Improving a minibinder against a Lachnospiraceae response regulator

The target was a response regulator from Lachnospiraceae, or possibly one domain of it.

Target sequence: MKRILLVDDFTDFLKILAQALERDFEVHTATGVSEAMAIIGEIEMDSICSDLEMKDGTGLDILDSLRKNHIEIPFILMSGKDDCFEIKIAKCYGAVFISKTSSDFLTQIKNNCDRSN

Starting binder sequence: SEEEFKRLLEELYELARRGDIDALREIGKKLLAEAKDRDDKDFQKKLFVALAKKFFGDEIAEEFASAFDKALNNPEALESLWNFLIEMIEER

Co-folded model of the target and the binder:
């Protein structure tokens, strides 16, 4: 089963999202940039799905660190916003953007990450 | 009113049973837009939680209730929660 790391400081949303994905993935969660980086250093993830804005940094901070260290894990940036400069930067690093208000939000996450096998 | 709540809740249940996901999303959008004018976010929450409870049980409904309370002053978060619940219903 593929391992996905979900990163979001809105913990209730994170719990619900983790529960929604548990049938398809081995789900790991982090509530901020620091926790996410610690987990990435200890567990090999198949994909990462991170919120854009968090209290201790941004999903861009995570992505930038990974790419600068030549780590090419598939990266999804999620946000309630759908047209901002940070999203354009993330796409330049090869990340995929998914809007949290999209009607197919879960489907898009699953399609951009390999499901269980 | 309680009668209005019951009628709307039955409508939501029926739409979900039929798989009319587009209608569910439109009602959710309308409720979110109208709550601003009524100070009736408790009415919205009750509908939202009842719908979650019907399809996913008490534990998931409690998670949605807590998330709703924390998102009360964030319209984008409330919209995300509503769409998310509807997508979960669609996928089951």
């Amino acid at each position: 089963m593929k391992r996905i790391l979900l990163v979001d400081d809105f913990t209730d949303f994170l719990k619900i999202l983790a529960q929604a994905l548990e049938r398809d993935f081995e789900v790991h969660t982090a509530t901020g940039v620091s926790e996410a980086m610690a987990i990435i250093g200890e567990i090999e993830m198949d994909s990462i799905c991170s919120d854009l804005e968090m209290k201790d940094g941004t999903g861009l901070d995570i992505l930038d660190s990974l790419r600068k260290n030549h780590i090419e894990i598939p990266f999804i940036l999620m946000s309630g916003k759908d047209d901002c400069f940070e999203i354009k930067i993330a796409k330049c690093y090869g990340a995929v953007f998914i809007s949290k208000t999209s009607s197919d939000f879960l489907t898009q996450i699953k399609n951009n990450c390999d499901r269980s096998n | 009113s309680e009668e209005e709540f019951k009628r709307l809740l039955e409508e939501l249940y029926e739409l979900a049973r039929r798989g009319d996901i587009d209608a569910l999303r439109e009602i959710g959008k309308k409720l979110l837009a109208e709550a601003k004018d009524r100070d009736d976010k408790d009415f919205q929450k009750k509908l939202f939680v009842a719908l979650a409870k019907k399809f996913f049980g008490d534990e998931i409904a409690e998670e949605f209730a807590s998330a709703f309370d924390k998102a009360l002053n964030n319209p984008e978060a409330l919209e995300s929660l509503w769409n998310f619940l509807i997508e979960m219903i669609e996928e089951r």

None of these binders was made or assayed, and all structures and binding effects are computed predictions.

The first mutant carried F64H, in the binder's fourth helix. The starting design had no reliable pose on the target, so F64 had no known partners. With F64H in place, the binder was predicted to underperform the starting design. It too lacked a reliable pose, leaving no contacts to explain the difference, and the starting design remained the current lead.

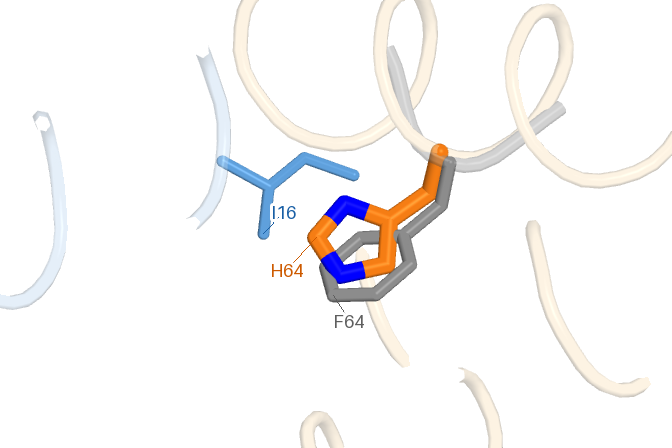
Binder substitution F64H near target I16, with the old side chain in gray, the new one in orange and target residues in blue. In every panel, a dashed line is a polar contact in that particular model; only those that persist from model to model count as bonds in the text.

Next came E4S/S80A/E91L, with one substitution in the first helix and two in the fifth, again with no known contacts beforehand. After these changes, the binder showed a predicted gain in affinity and became the current lead. It now had a defined pose: A80 lay against target K100 and T101, L91 met target L106, and S4 made no consistent contact. Less polar side chains at 80 and 91 plausibly made the fifth helix easier to bury, though no single substitution can take the credit.

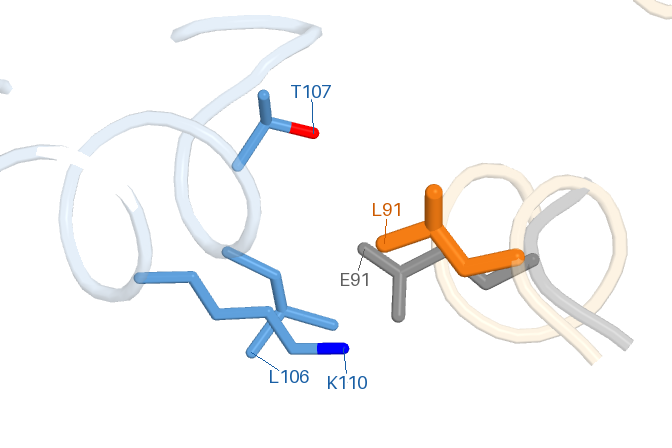
Binder substitution E91L with target L106, T107 and K110.

E59A/E87G/R92A removed three charged side chains. Binder E59 had only grazed target Q19, and R92 had no lasting partner. E87, in the fifth helix, had rested against target D104, F105 and L106, hydrogen bonding to the backbone of F105, L106 and T107 and also to the T107 side chain. The combination was likely a major setback, and no dependable pose remained. Losing the E87 network was the natural suspect, although this mutant did not isolate it.

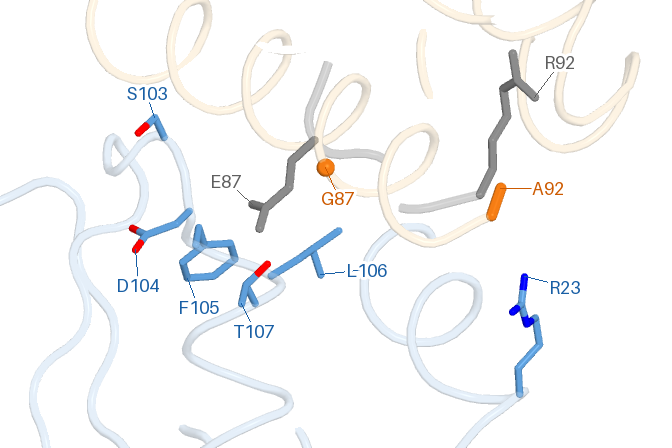
Binder substitutions E87G and R92A with target R23 and S103 through T107.

E63K reversed a charge in the fourth helix, where E63 had leaned on target K15 and I16, close to the like charge of target D12. The modelled interaction was essentially unaffected, and the substitution was not kept. K63 touched the same two residues, while binder K70 stopped packing against D12. Lysine may simply have exchanged an unfavorable neighbor, D12, for another, K15.

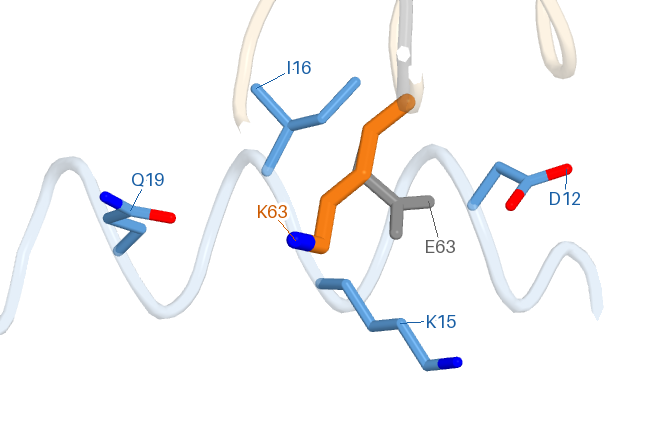
Binder substitution E63K with target D12, K15, I16 and Q19.

K70A shortened a fourth-helix residue that had touched target F10 and D12 and formed a salt bridge with the latter. In this mutant, the predicted interaction was preserved, and the current lead stayed as it was. A70 retained only the F10 contact. The salt bridge apparently added little, as is common when an ion pair has to compete with water.

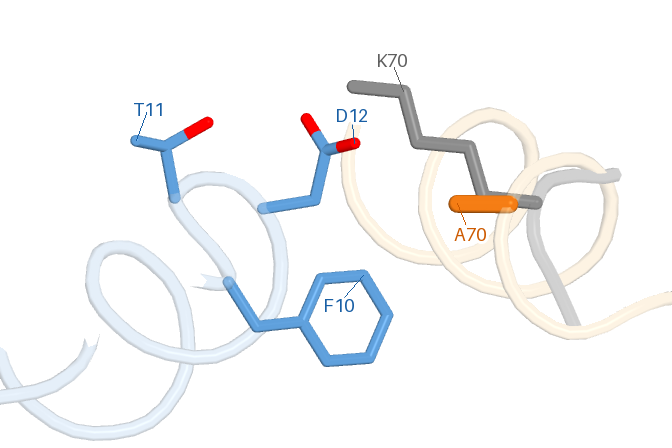
Binder substitution K70A with target F10, T11 and D12.

M88E altered a fifth-helix methionine that had rested on target I16. The substitution severely compromised predicted affinity, and the binder could no longer be placed with confidence. A carboxylate is costly to strip of water, and the nonpolar I16 probably offered nothing in return.

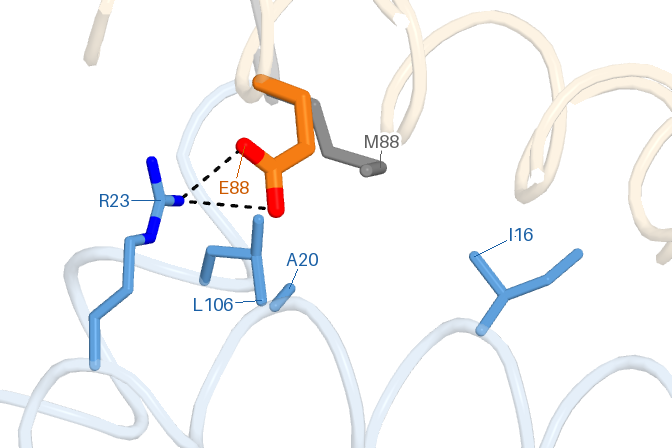
Binder substitution M88E with target I16, A20, R23 and L106.

The next mutant was R25Q/E59H/E87K. Binder R25, in the second helix, had touched target S103 and hydrogen bonded to its backbone, E59 had brushed Q19, and E87 had held the backbone of target F105 through T107. With these substitutions in place, the binder was predicted to fall far short of the current lead, and its pose became uncertain. Lysine cannot accept hydrogen bonds as glutamate does, which offers one explanation, but the other substitutions may have contributed.

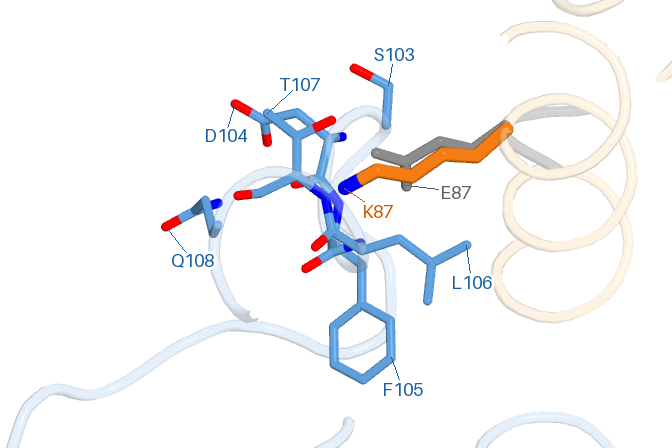
Binder substitution E87K, overlaid on the earlier design's pose, with target S103 through Q108.

R25Q/S66H/F84Y touched three binder helices. R25 had contacted target S103, S66 had hydrogen bonded to target D12, and F84 had sat among target F13, I16, L17 and L106. After these changes, the binder showed a large computed loss in affinity and had no credible pose. A tyrosine hydroxyl might fit poorly in that hydrophobic pocket, and histidine might not reproduce the serine's hydrogen bond, but the effects could not be separated.

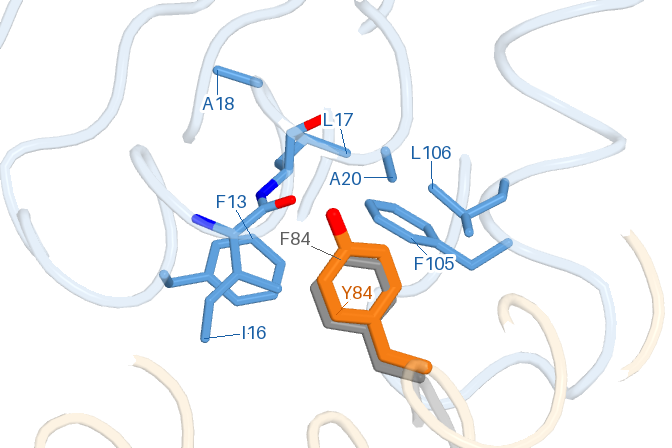
Binder substitution F84Y with target F13, I16, L17, A20, F105 and L106.

E87D kept the charge of the glutamate that bonded to target F105 through T107, while shortening it by one methylene. It was likely a serious setback, with no well-defined pose left. Charge alone was evidently not enough. The glutamate appeared to cap the start of a target helix, where backbone NH groups lack partners, and aspartate probably could not reach them with the same geometry.

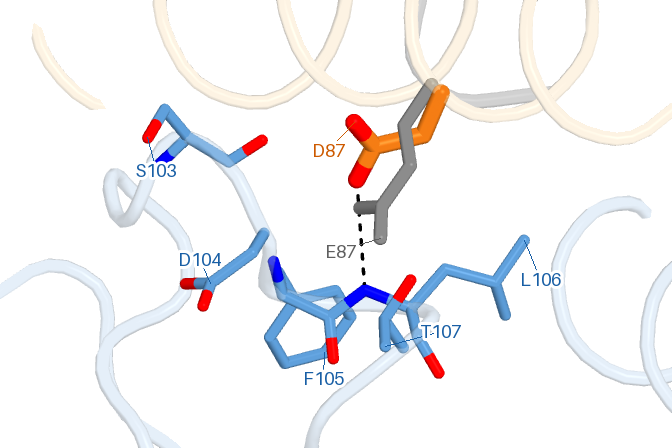
Binder substitution E87D with target S103 through T107.

E87F put an aromatic ring at the same position, where glutamate had both packed against and hydrogen bonded to the target. The modelled interaction suffered badly, and again no pose could be trusted. Although target F105 and L106 are hydrophobic, what the binder met here included their polar backbone, which a phenyl ring presumably could not satisfy.

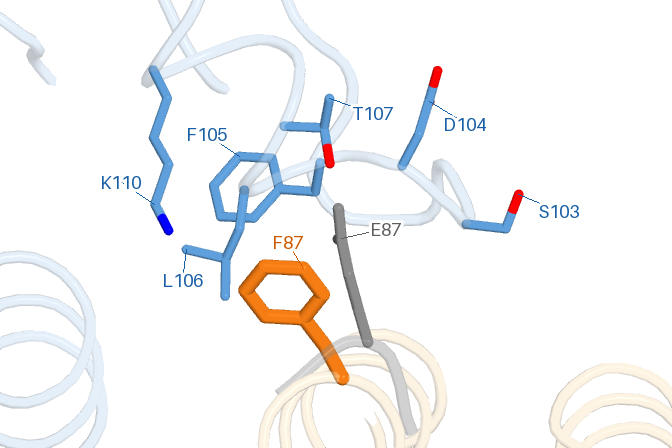
Binder substitution E87F with target S103 through T107 and K110.

F84R replaced the fifth-helix ring that had nestled among target F13, I16, L17 and L106. In this mutant, the predicted interaction was greatly weakened, and the binder lost its defined placement. The likely cause was the cost of burying a charge among side chains that could not compensate for it.

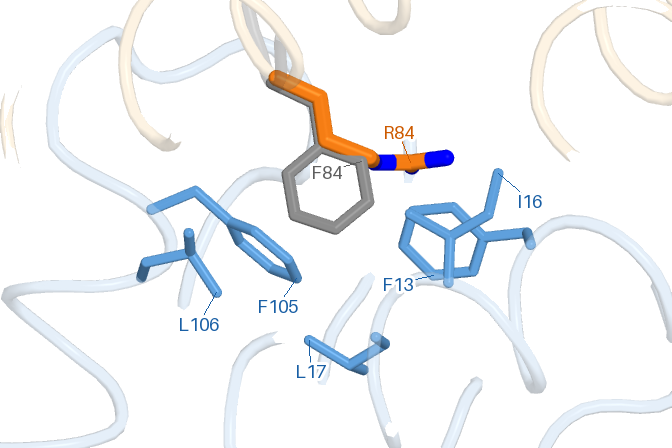
Binder substitution F84R, overlaid on the earlier design's pose, with target F13, I16, L17, F105 and L106.

F84L offered that same pocket a smaller, aliphatic side chain in place of the ring. The substitution strongly boosted predicted affinity, and this mutant became the current lead. L84 kept all of the phenylalanine's partners. Binder A67 now reached target D12, while binder N83 packed against target T101 and moved a hydrogen bond from the T101 backbone to that of K100. Leucine may have fitted the pocket more comfortably, letting the surrounding helices settle against the target.

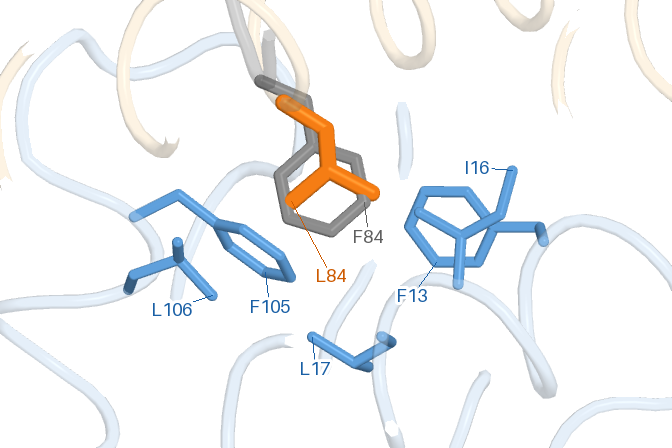
Binder substitution F84L with target F13, I16, L17, F105 and L106.

R25E/F64L/L84I changed the binder arginine bonded to target S103, the phenylalanine lying on target I16, and the leucine in the pocket. With all three in place, the binder was predicted to underperform the current lead by a wide margin. E25 scarcely reached S103, L64 still met I16, and I84 added target F105 to the pocket contacts. Binder N83 lost its packing on T101 and its bonds to the K100 and S102 backbone, gaining one to the T101 backbone. A negative charge near target D104, a missing ring at 64 or the beta branch of isoleucine could each have been responsible.

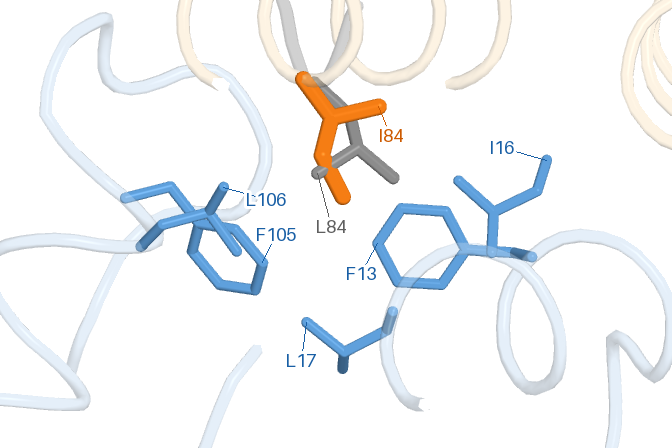
Binder substitution L84I with target F13, I16, L17, F105 and L106.

In A71V/E79A/M88Y, the original binder residues had been in light contact with target F10, against target T101, and against target I16 and A20, respectively. After these substitutions, the binder showed a steep predicted drop in affinity and had no reliable pose. Extra bulk at 71 or 88 may have crowded the interface, though the shortened side chain at 79 could not be ruled out.

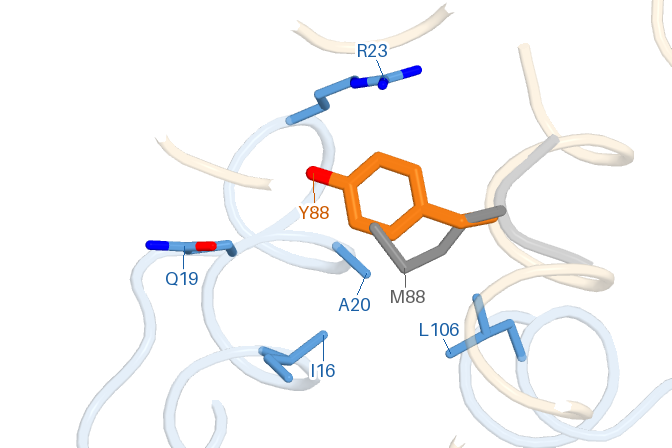
Binder substitution M88Y with target I16, Q19, A20, R23 and L106.

A71M enlarged only the fourth-helix alanine that had skimmed target F10. It was likely a major setback. M71 did pack against F10, and new contacts included binder I60 with target Q19 and a salt bridge from binder E63 to target K15. However, binder A67 lost touch with F10 and D12, and K70 no longer packed on D12. The longer side chain seemed to have wedged this part of the helix away, at a cost the new contacts did not repay.

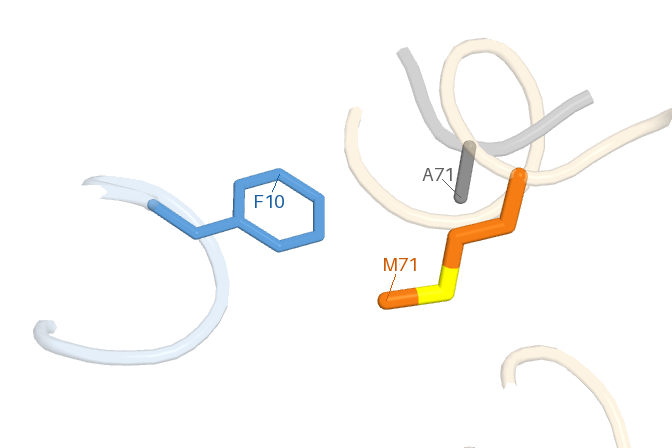
Binder substitution A71M with target F10.

F64Y added a hydroxyl to the fourth-helix ring that lay on target I16. The modelled interaction benefited, and the mutant became the current lead. Y64 still lay on I16, with no new hydrogen bond to the target. Binder R25 lost its bond to the S103 backbone, and N83 gave up packing on T101 while shifting its bond from the K100 backbone back to that of T101. These contacts did not explain the gain.

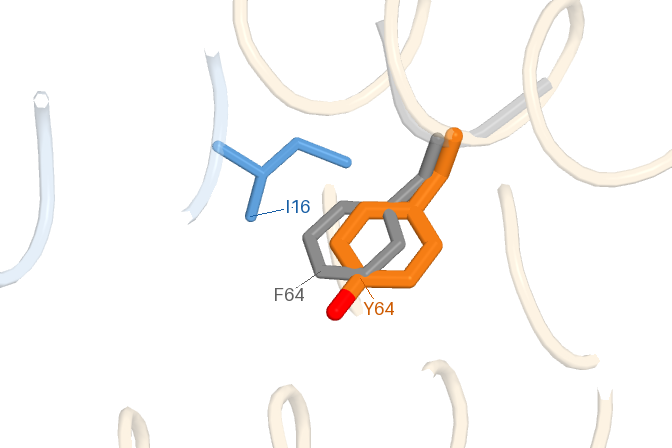
Binder substitution F64Y with target I16.

S66K placed a positive charge where the fourth-helix serine had hydrogen bonded to target D12. In this mutant, the predicted interaction was weakened, so serine stayed. K66 touched D12 without forming a salt bridge, and binder A67 lost its D12 contact, although R25 regained its bond to the S103 backbone. A short hydrogen bond apparently served better here than a long, flexible side chain of opposite charge.

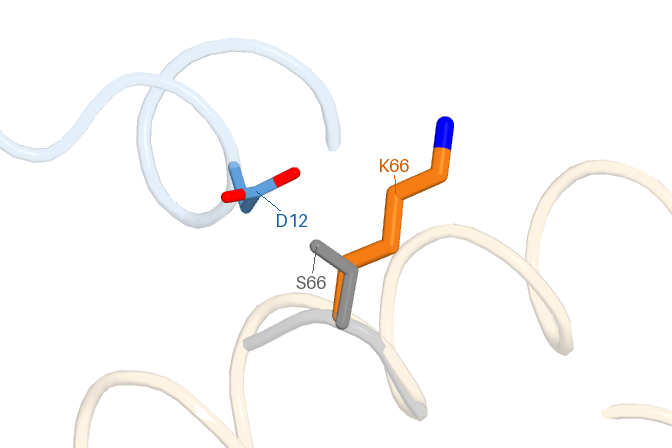
Binder substitution S66K with target D12.

The best design overall carried E4S/F64Y/S80A/F84L/E91L. It had a confidently modelled interface and was predicted to bind far better than the starting design.

Final binder sequence: SEESFKRLLEELYELARRGDIDALREIGKKLLAEAKDRDDKDFQKKLFVALAKKFFGDEIAEEYASAFDKALNNPEALEALWNLLIEMIELR

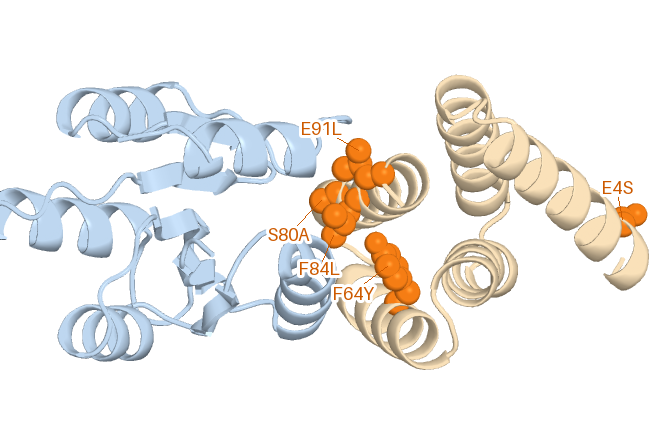
The final complex, with the target in pale blue, the binder in pale orange and side chains that differ from the start as orange spheres.

For this target, the predictions favored an interface built on the binder's fourth and fifth helices, with two especially sensitive positions. Binder position 84 preferred leucine over phenylalanine against target F13, I16 and L106, and did not tolerate arginine. Position 87 needed glutamate to bond to the backbone of target F105 through T107, and even aspartate could not stand in. Around them, the models favored methionine at 88 on target I16 and A20, and tyrosine at 64 on I16. Leucine at 91 on target L106 and alanine at 80 on target K100 belonged to the best design too, although they were only introduced together.

Near target F10 and D12, the predictions favored small residues, with alanine at binder position 71 and a hydrogen-bonding serine at 66. Reversing the charge at 63 or removing it at 70 made little predicted difference. The changes to avoid were charges against the hydrophobic patch, any replacement of E87, and long side chains where the fourth helix already lay close to the target.